# Tuning a nanobody against a DUF2442 protein

The target is a DUF2442 domain-containing protein from Enterobacteriaceae: MCVNVMIKQVWIADAMLWVELKDCRVLGTPLTRFPRLLQANERERLQYEIFSEGVRWPVPGEEIFLTDLFSLAAASAGS

The starting nanobody, numbered sequentially along its chain, is: QVQLVESGGGLVQPGGSLRLSCAASGRGFSNYGINWVRQPPGKGLEWVSGITSKDGRTVYADSVEGRFTIIRDNDKKMVYLQMTSLKTEDTAVYYCAKDPLDQGIVFIDLGSEGQGTQVTVSS

Computed backbone of the complex, before any changes:
Amino acid sequence: MCVNVMIKQVWIADAMLWVELKDCRVLGTPLTRFPRLLQANERERLQYEIFSEGVRWPVPGEEIFLTDLFSLAAASAGS
Amino acid sequence: QVQLVESGGGLVQPGGSLRLSCAASGRGFSNYGINWVRQPPGKGLEWVSGITSKDGRTVYADSVEGRFTIIRDNDKKMVYLQMTSLKTEDTAVYYCAKDPLDQGIVFIDLGSEGQGTQVTVSS
């Protein structure tokens, strides 16, 4: 089994970016953290590309790494 | 190890009321916010309501505003979701999740920690 976590899908709802992982973990975070994605229209938000370490939206130019999302969760829980 | 346990779900008729509970164990309850999220049948998660730790500010999704009330009791380490005027579209499994530093973050492991509490609104 691969030790790297893979993104299954993403969606935007209720001003939240939702990221579901293939291991059934789900992270939700406010879009305000990603200003290019916040300003993007619905069509641009639907046009994303998943890669091994994250997800990107080519048109607004937003790129989000899993390590960044997990660092937010870990910093909030543990420091 | 802080754990949150949801309860209070059930079968209720449209127009009815139900109160969900989110019980915390462990230390530091007063230091984090709580969000309620739900998963309707066959759909992804949607955010319902949140309450901050610092000043107890509440926020609601448009679909539930005016019908649901989130309530925090630091002495009992409880957060409640008081639901009224329930509709069939409120049918879902409801989860509570910690929001450390009141940042609006939701983190749920549906495979191991995602017990949730089932709410079914049906005539």
């Amino acid at each position: 089994m691969c030790v790297n976590v893979m993104i299954k899908q993403v969606w935007i709802a209720d001003a939240m970016l939702w990221v579901e992982l293939k291991d059934c973990r789900v992270l939700g975070t406010p879009l305000t953290r990603f200003p290019r994605l916040l300003q993007a229209n619905e069509r641009e938000r639907l046009q994303y590309e998943i890669f091994s370490e994250g997800v990107r939206w080519p048109v607004p130019g937003e790129e989000i790494f899993l390590t960044d999302l997990f660092s937010l969760a870990a910093a909030s829980a543990g420091s | 190890q802080v754990q949150l346990v949801e309860s209070g779900g059930g079968l209720v008729q449209p127009g009815g009321s139900l109160r969900l509970s989110c019980a915390a164990s462990g230390r530091g309850f007063s230091n984090y916010g709580i969000n309620w999220v739900r998963q309707p049948p066959g759909k992804g998660l949607e955010w319902v309501s949140g309450i901050t730790s610092k000043d107890g500010r509440t926020v609601y999704a448009d679909s539930v505003e005016g019908r649901f009330t989130i309530i925090r009791d630091n002495d009992k380490k409880m957060v409640y979701l008081q639901m009224t005027s329930l509709k069939t579209e409120d049918t879902a499994v409801y989860y509570c999740a910690k929001d450390p530093l009141d940042q609006g973050i939701v983190f749920i492991d549906l495979g191991s920690e995602g017990q949730g509490t089932q709410v079914t609104v049906s005539s």

All structures and binding effects here are computed predictions that experiments would have to confirm.

## Along the target's strand

How do the nanobody mutations P100→A, I108→Y and D109→Y affect the bound state? They are predicted to destabilise it. In the starting design, P100 rests on target S76, I108 makes a backbone hydrogen bond with target V26, and D109 lies against target R25. The variant cannot be placed reliably, and no single mutation can be blamed.

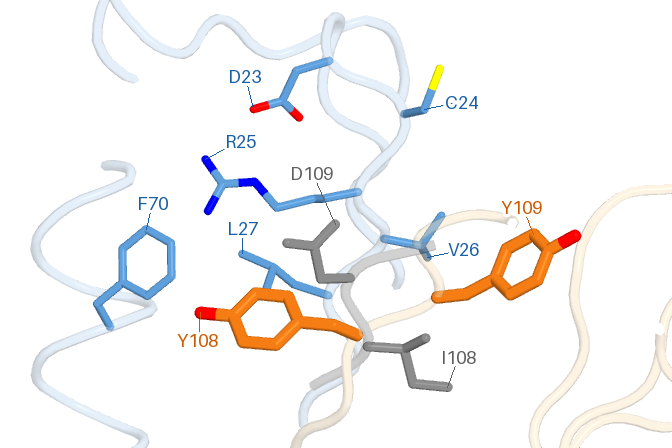
I108→Y and D109→Y near target R25 and V26, with old side chains gray, new ones orange and target residues blue. These views use one predicted model apiece and draw its polar contacts as dashes; some don't hold up in repeat predictions, and the text doesn't count them.

What is the binding outcome of V106→W? A predicted reduction. V106 sits against target W18 and G28 and pairs its backbone with that of G28. With tryptophan, no dependable binding arrangement emerges, perhaps because its double ring is too bulky where the backbones meet.

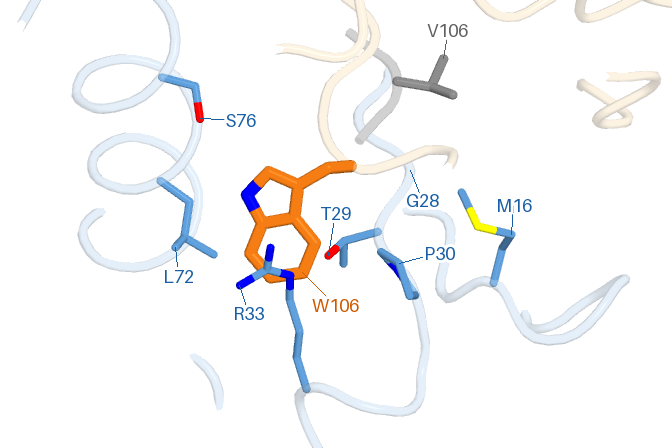
V106→W, overlaid on the parent's pose, near target M16 and G28.

Does a variant with Q103→D, I108→F and L110→R bind more tightly than the parent sequence? No, it is predicted to bind less tightly. Q103 originally hydrogen-bonds to target R33, while I108 and L110 pair with the backbone of target V26 and C24. Arginine could spoil the nonpolar contact between L110 and target V26, but the variant's position is too uncertain to tell.

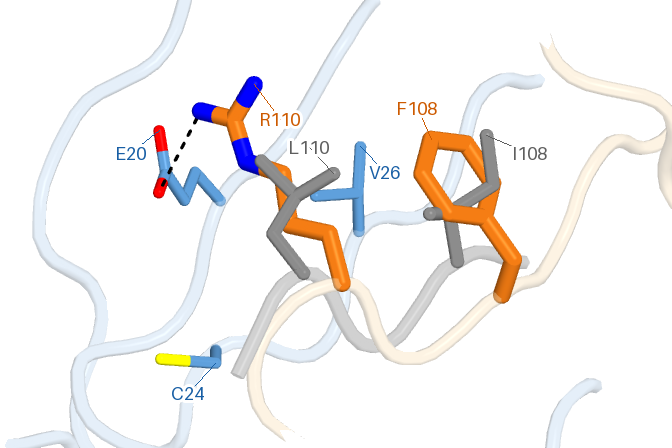
L110→R and I108→F beside target E20, C24 and V26.

Is combining L101→T, G104→L and V106→W worth pursuing? No, the modelled binding is worse. In the parent sequence, L101 has no consistent partner and G104 only grazes the target around G28. This variant also lacks a reliable pose, and tryptophan at 106, already unfavorable alone, may be enough to explain that.

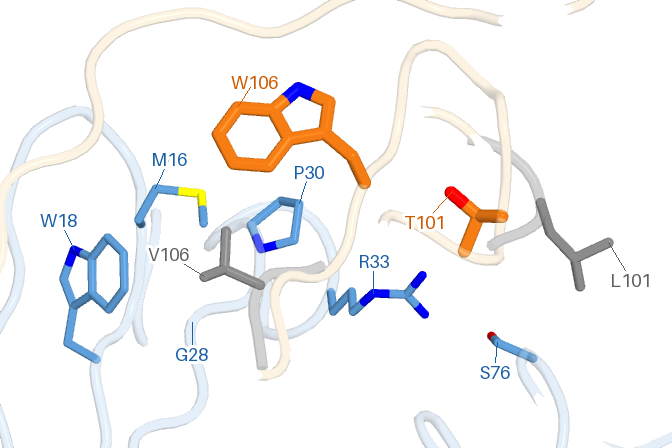
V106→W and L101→T, overlaid on the parent's pose, near target W18, G28 and S76.

Does F107→Y make the association less stable? No, it is predicted to become more stable, and Y107 joins the parent sequence. Both rings lie against target R25 and L27, so tyrosine preserves the packing while adding a hydroxyl. Elsewhere, binder W47 gains packing and a backbone hydrogen bond with target D14. The unchanged local contacts do not explain the gain.

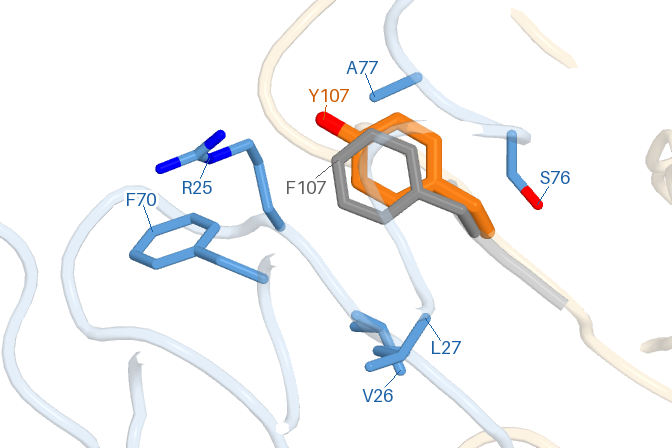
F107→Y beside target R25 and L27.

What does I108→L do to the bound state? It stabilises the modelled complex and is carried forward. Either residue makes the same backbone bond to target V26, though leucine branches farther from the backbone and may let the loop settle differently. Binder Y32 now meets target S76, and binder Q103 gains hydrogen bonds involving backbone atoms with target R33 and L72. Binder L45 loses its bond to target W11.

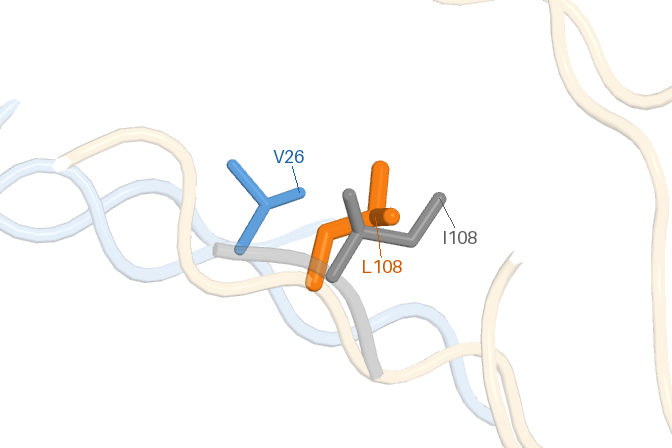
I108→L next to target V26.

How does binding respond to D109→R? It is predicted to weaken. Both side chains lie against target R25, but arginine puts a positive charge beside another, a plausible penalty. Binder Y32 and W47 also lose their respective contacts with target S76 and D14, despite gains around target W11, M16 and W18.

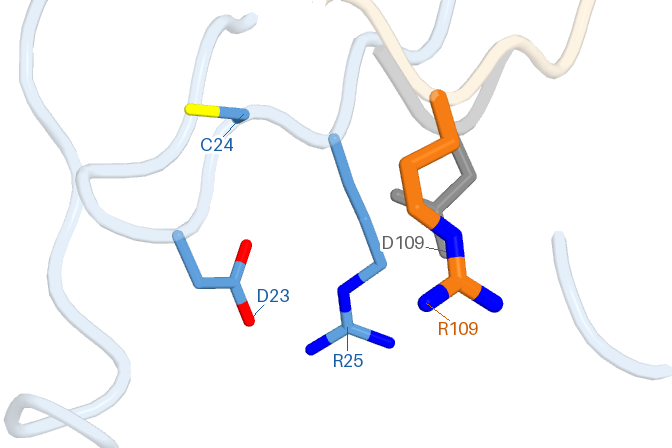
D109→R near target D23 and R25.

Does the D109→E variant hold the target more tightly? No, less tightly in the prediction, so D109 stays. Glutamate keeps the negative charge and the contact with target R25, yet the same binder Y32 and W47 contacts disappear. Charge alone cannot explain both variants, which suggests that aspartate's short length matters.

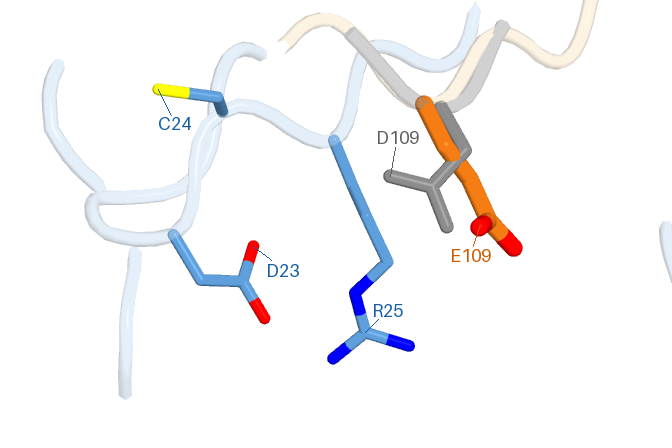
D109→E near target C24 and R25.

Is V106→Y worth pursuing for binding? No, it is predicted to bind far worse. Valine here nestles against target M16 and W18 while bonding to the backbone of G28, whereas the tyrosine variant finds no convincing placement. As with tryptophan, a large ring seems to be more than this site can accommodate.

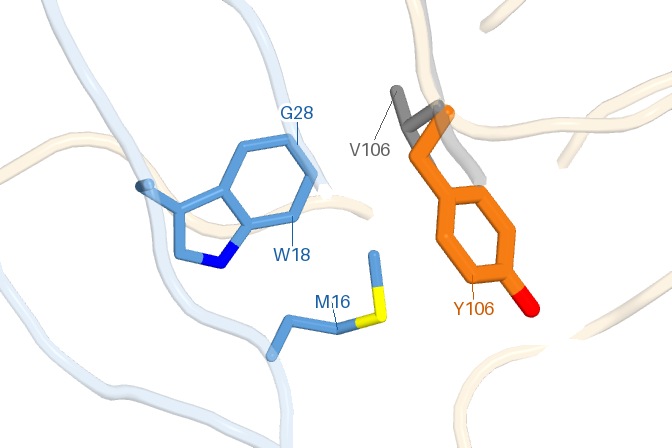
V106→Y among target M16, W18 and G28.

## Facing the target's helices

Do P100→F, Q103→E and G104→F loosen the association? No, the computed association is more stable, and all three enter the parent sequence. Where proline only brushes target A73 and S76, F100 packs against S76, A77 and G78. It also forms a backbone hydrogen bond with S76, possibly helped by removing proline's constraining ring. E103 replaces glutamine's hydrogen bonds to target R33 and L72 with a salt bridge to R33, while F104, like glycine, hardly reaches the target.

Elsewhere, binder V37 and L45 regain contacts with target W18 and W11, binder Y32 and W47 lose theirs with target S76 and D14, and binder E46 approaches the like-charged D14. The improvement belongs to the three mutations as a group.

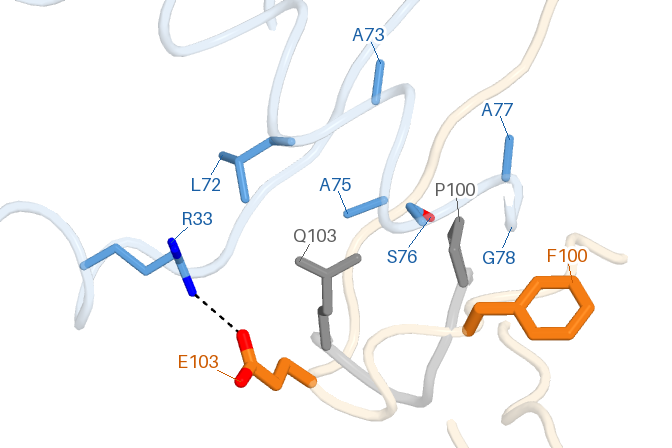
P100→F and Q103→E with target R33, S76, A77 and G78.

What is the impact of L101→W on the bound state? A large predicted destabilisation. Tryptophan touches target A75 and S76 just as leucine does, but its neighbors suffer. Binder K98 leaves target A77, and binder D99 and F100 both lose hydrogen bonds to target S76. The larger ring may push the loop off the helix.

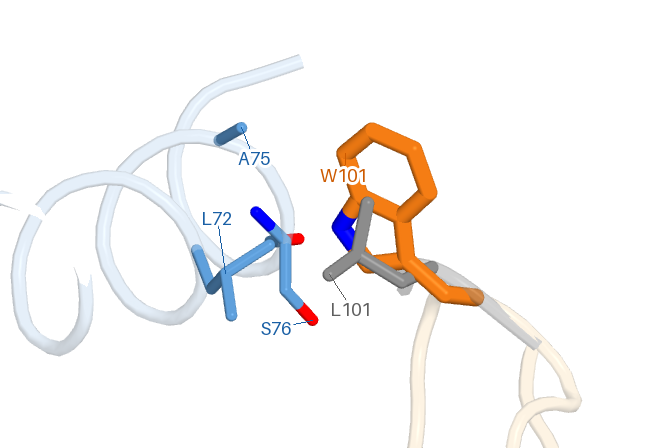
L101→W beside target A75 and S76.

What does E103→D mean for binding? A computed reduction. The salt bridge to target R33 survives, but binder K98, D99 and L101 lose contacts with target S76 and A77, despite new contacts for binder L45 and I105. Aspartate is one carbon shorter, so reaching the arginine may tug the loop out of place.

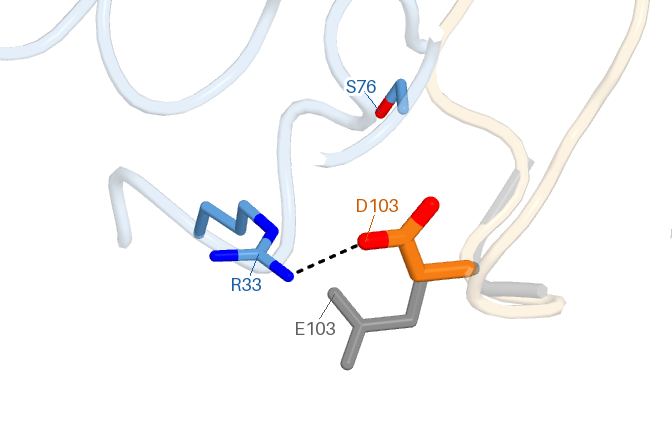
E103→D with target R33 and S76.

## Between strand and helix

Does a variant with K98→I, D99→H and Y107→M bind more tightly than the parent sequence? No, it is expected to bind far less tightly. In the parent, K98 rests on target A77 and D99 hydrogen-bonds to target S76. Y107 by now hydrogen-bonds to target R25 and packs against R25, L27 and A73. The mutations remove two charges and the tyrosine ring, but without a trustworthy pose or single variants, their effects cannot be separated.

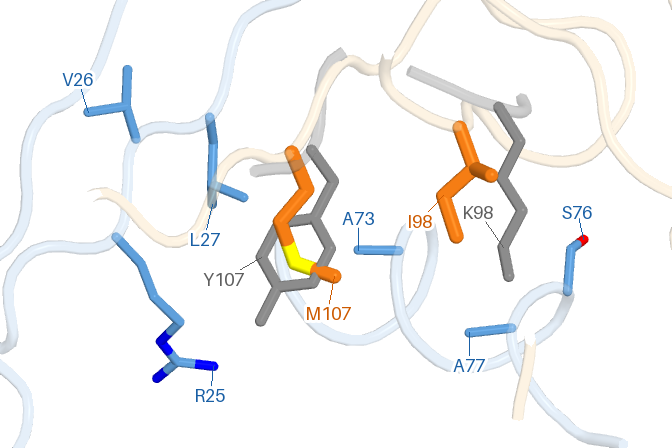
Y107→M and K98→I near target R25, L27 and A77.

Is I105→T a variant to pursue? No, its predicted binding is far worse. Isoleucine spans target T29 on the strand and S76 on the helix, while the smaller, polar threonine only skims target G28, T29 and P30. Binder K98, D99 and L101 lose helix contacts too, suggesting that nonpolar bulk at 105 braces the loop.

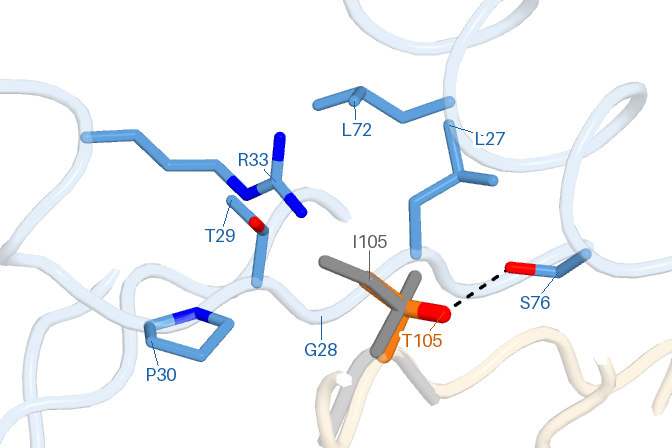
I105→T near target T29, P30 and S76.

Does L101→I make the association less stable? No, predicted stability is about the same, and the parent sequence keeps L101. Isoleucine retains the contacts with target A75 and S76, and both it and binder I105 now reach target L72. A similar size and nonpolar character appear to suffice, with no clear benefit from the added contacts.

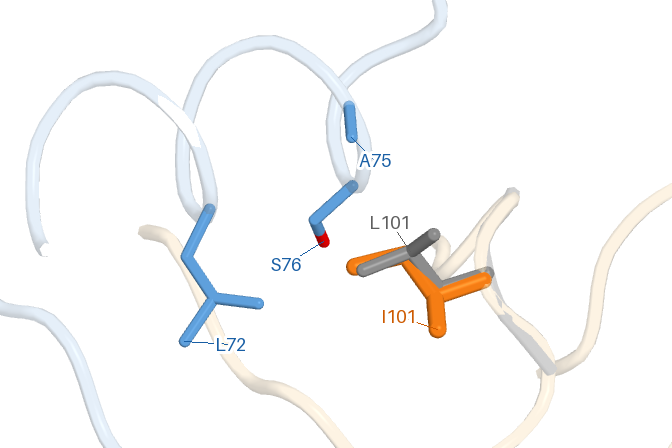
L101→I beside target L72, A75 and S76.

How does L101→H change the bound state? The modelled complex is destabilised. Histidine trades leucine's packing on target A75 and S76 for a hydrogen bond to the backbone of target A74. Binder K98, D99 and I105 lose contacts with target A77, S76 and T29, respectively. The new polar bond apparently cannot replace an aliphatic side chain's fit.

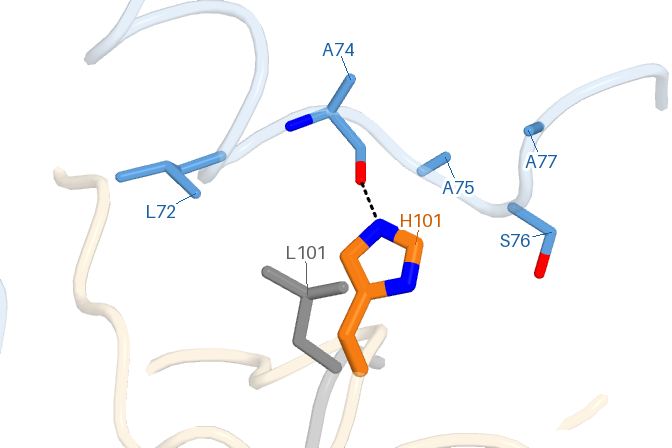
L101→H near target A74, A75 and S76.

What is the binding outcome of F100→P, E103→D and Y107→F together? A large predicted reduction. Proline still touches target S76 but gives up the backbone bond and the reach to A77 and G78. Aspartate keeps the salt bridge to target R33, while phenylalanine loses tyrosine's hydrogen bond to target R25. Binder D99, L101 and I105 also shed helix contacts. E103→D alone costs less, so the two reversions probably add to the loss.

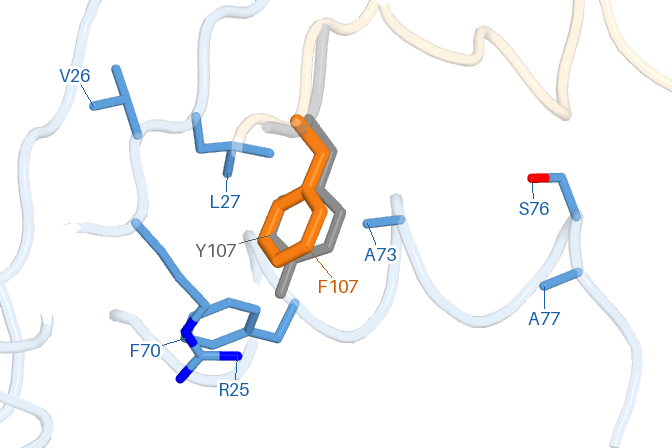
Y107→F beside target R25, L27 and A73.

## What this target wants from a binder

The best design carries P100→F, Q103→E, G104→F, F107→Y and I108→L. It is predicted to bind far better than the start, with moderate confidence in its modelled interface.

Its sequence is: QVQLVESGGGLVQPGGSLRLSCAASGRGFSNYGINWVRQPPGKGLEWVSGITSKDGRTVYADSVEGRFTIIRDNDKKMVYLQMTSLKTEDTAVYYCAKDFLDEFIVYLDLGSEGQGTQVTVSS

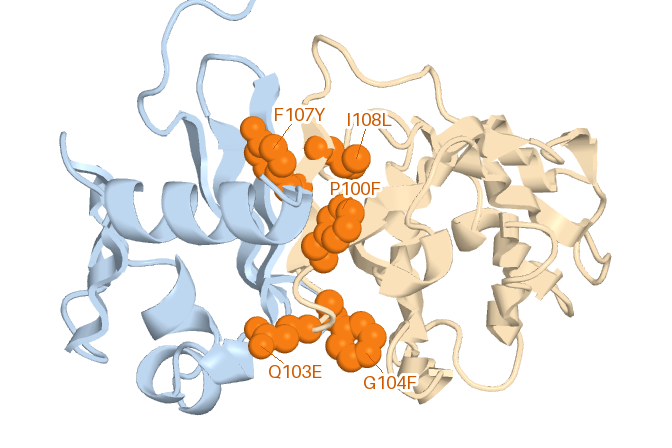
The final complex, with the target pale blue, the binder pale orange and mutated side chains as orange spheres.

The predictions favor a loop that grips both strand and helix. Binder positions 106, 108 and 110 pair backbones with target G28, V26 and C24. Along this stretch they favor compact valine at 106, tyrosine at 107, leucine at 108 and short, acidic aspartate at 109.

Toward the helices, they favor phenylalanine at 100 in combination with glutamate at 103, which reaches target R33, and medium-sized aliphatic side chains at 101 and 105. They argue against large rings at 106, tryptophan or histidine at 101, threonine at 105, a shorter acid at 103 and longer side chains at 109. A mutation can keep its own contacts and still weaken predicted binding, so the rest of the loop's hold on target S76 and A77 deserves equal attention.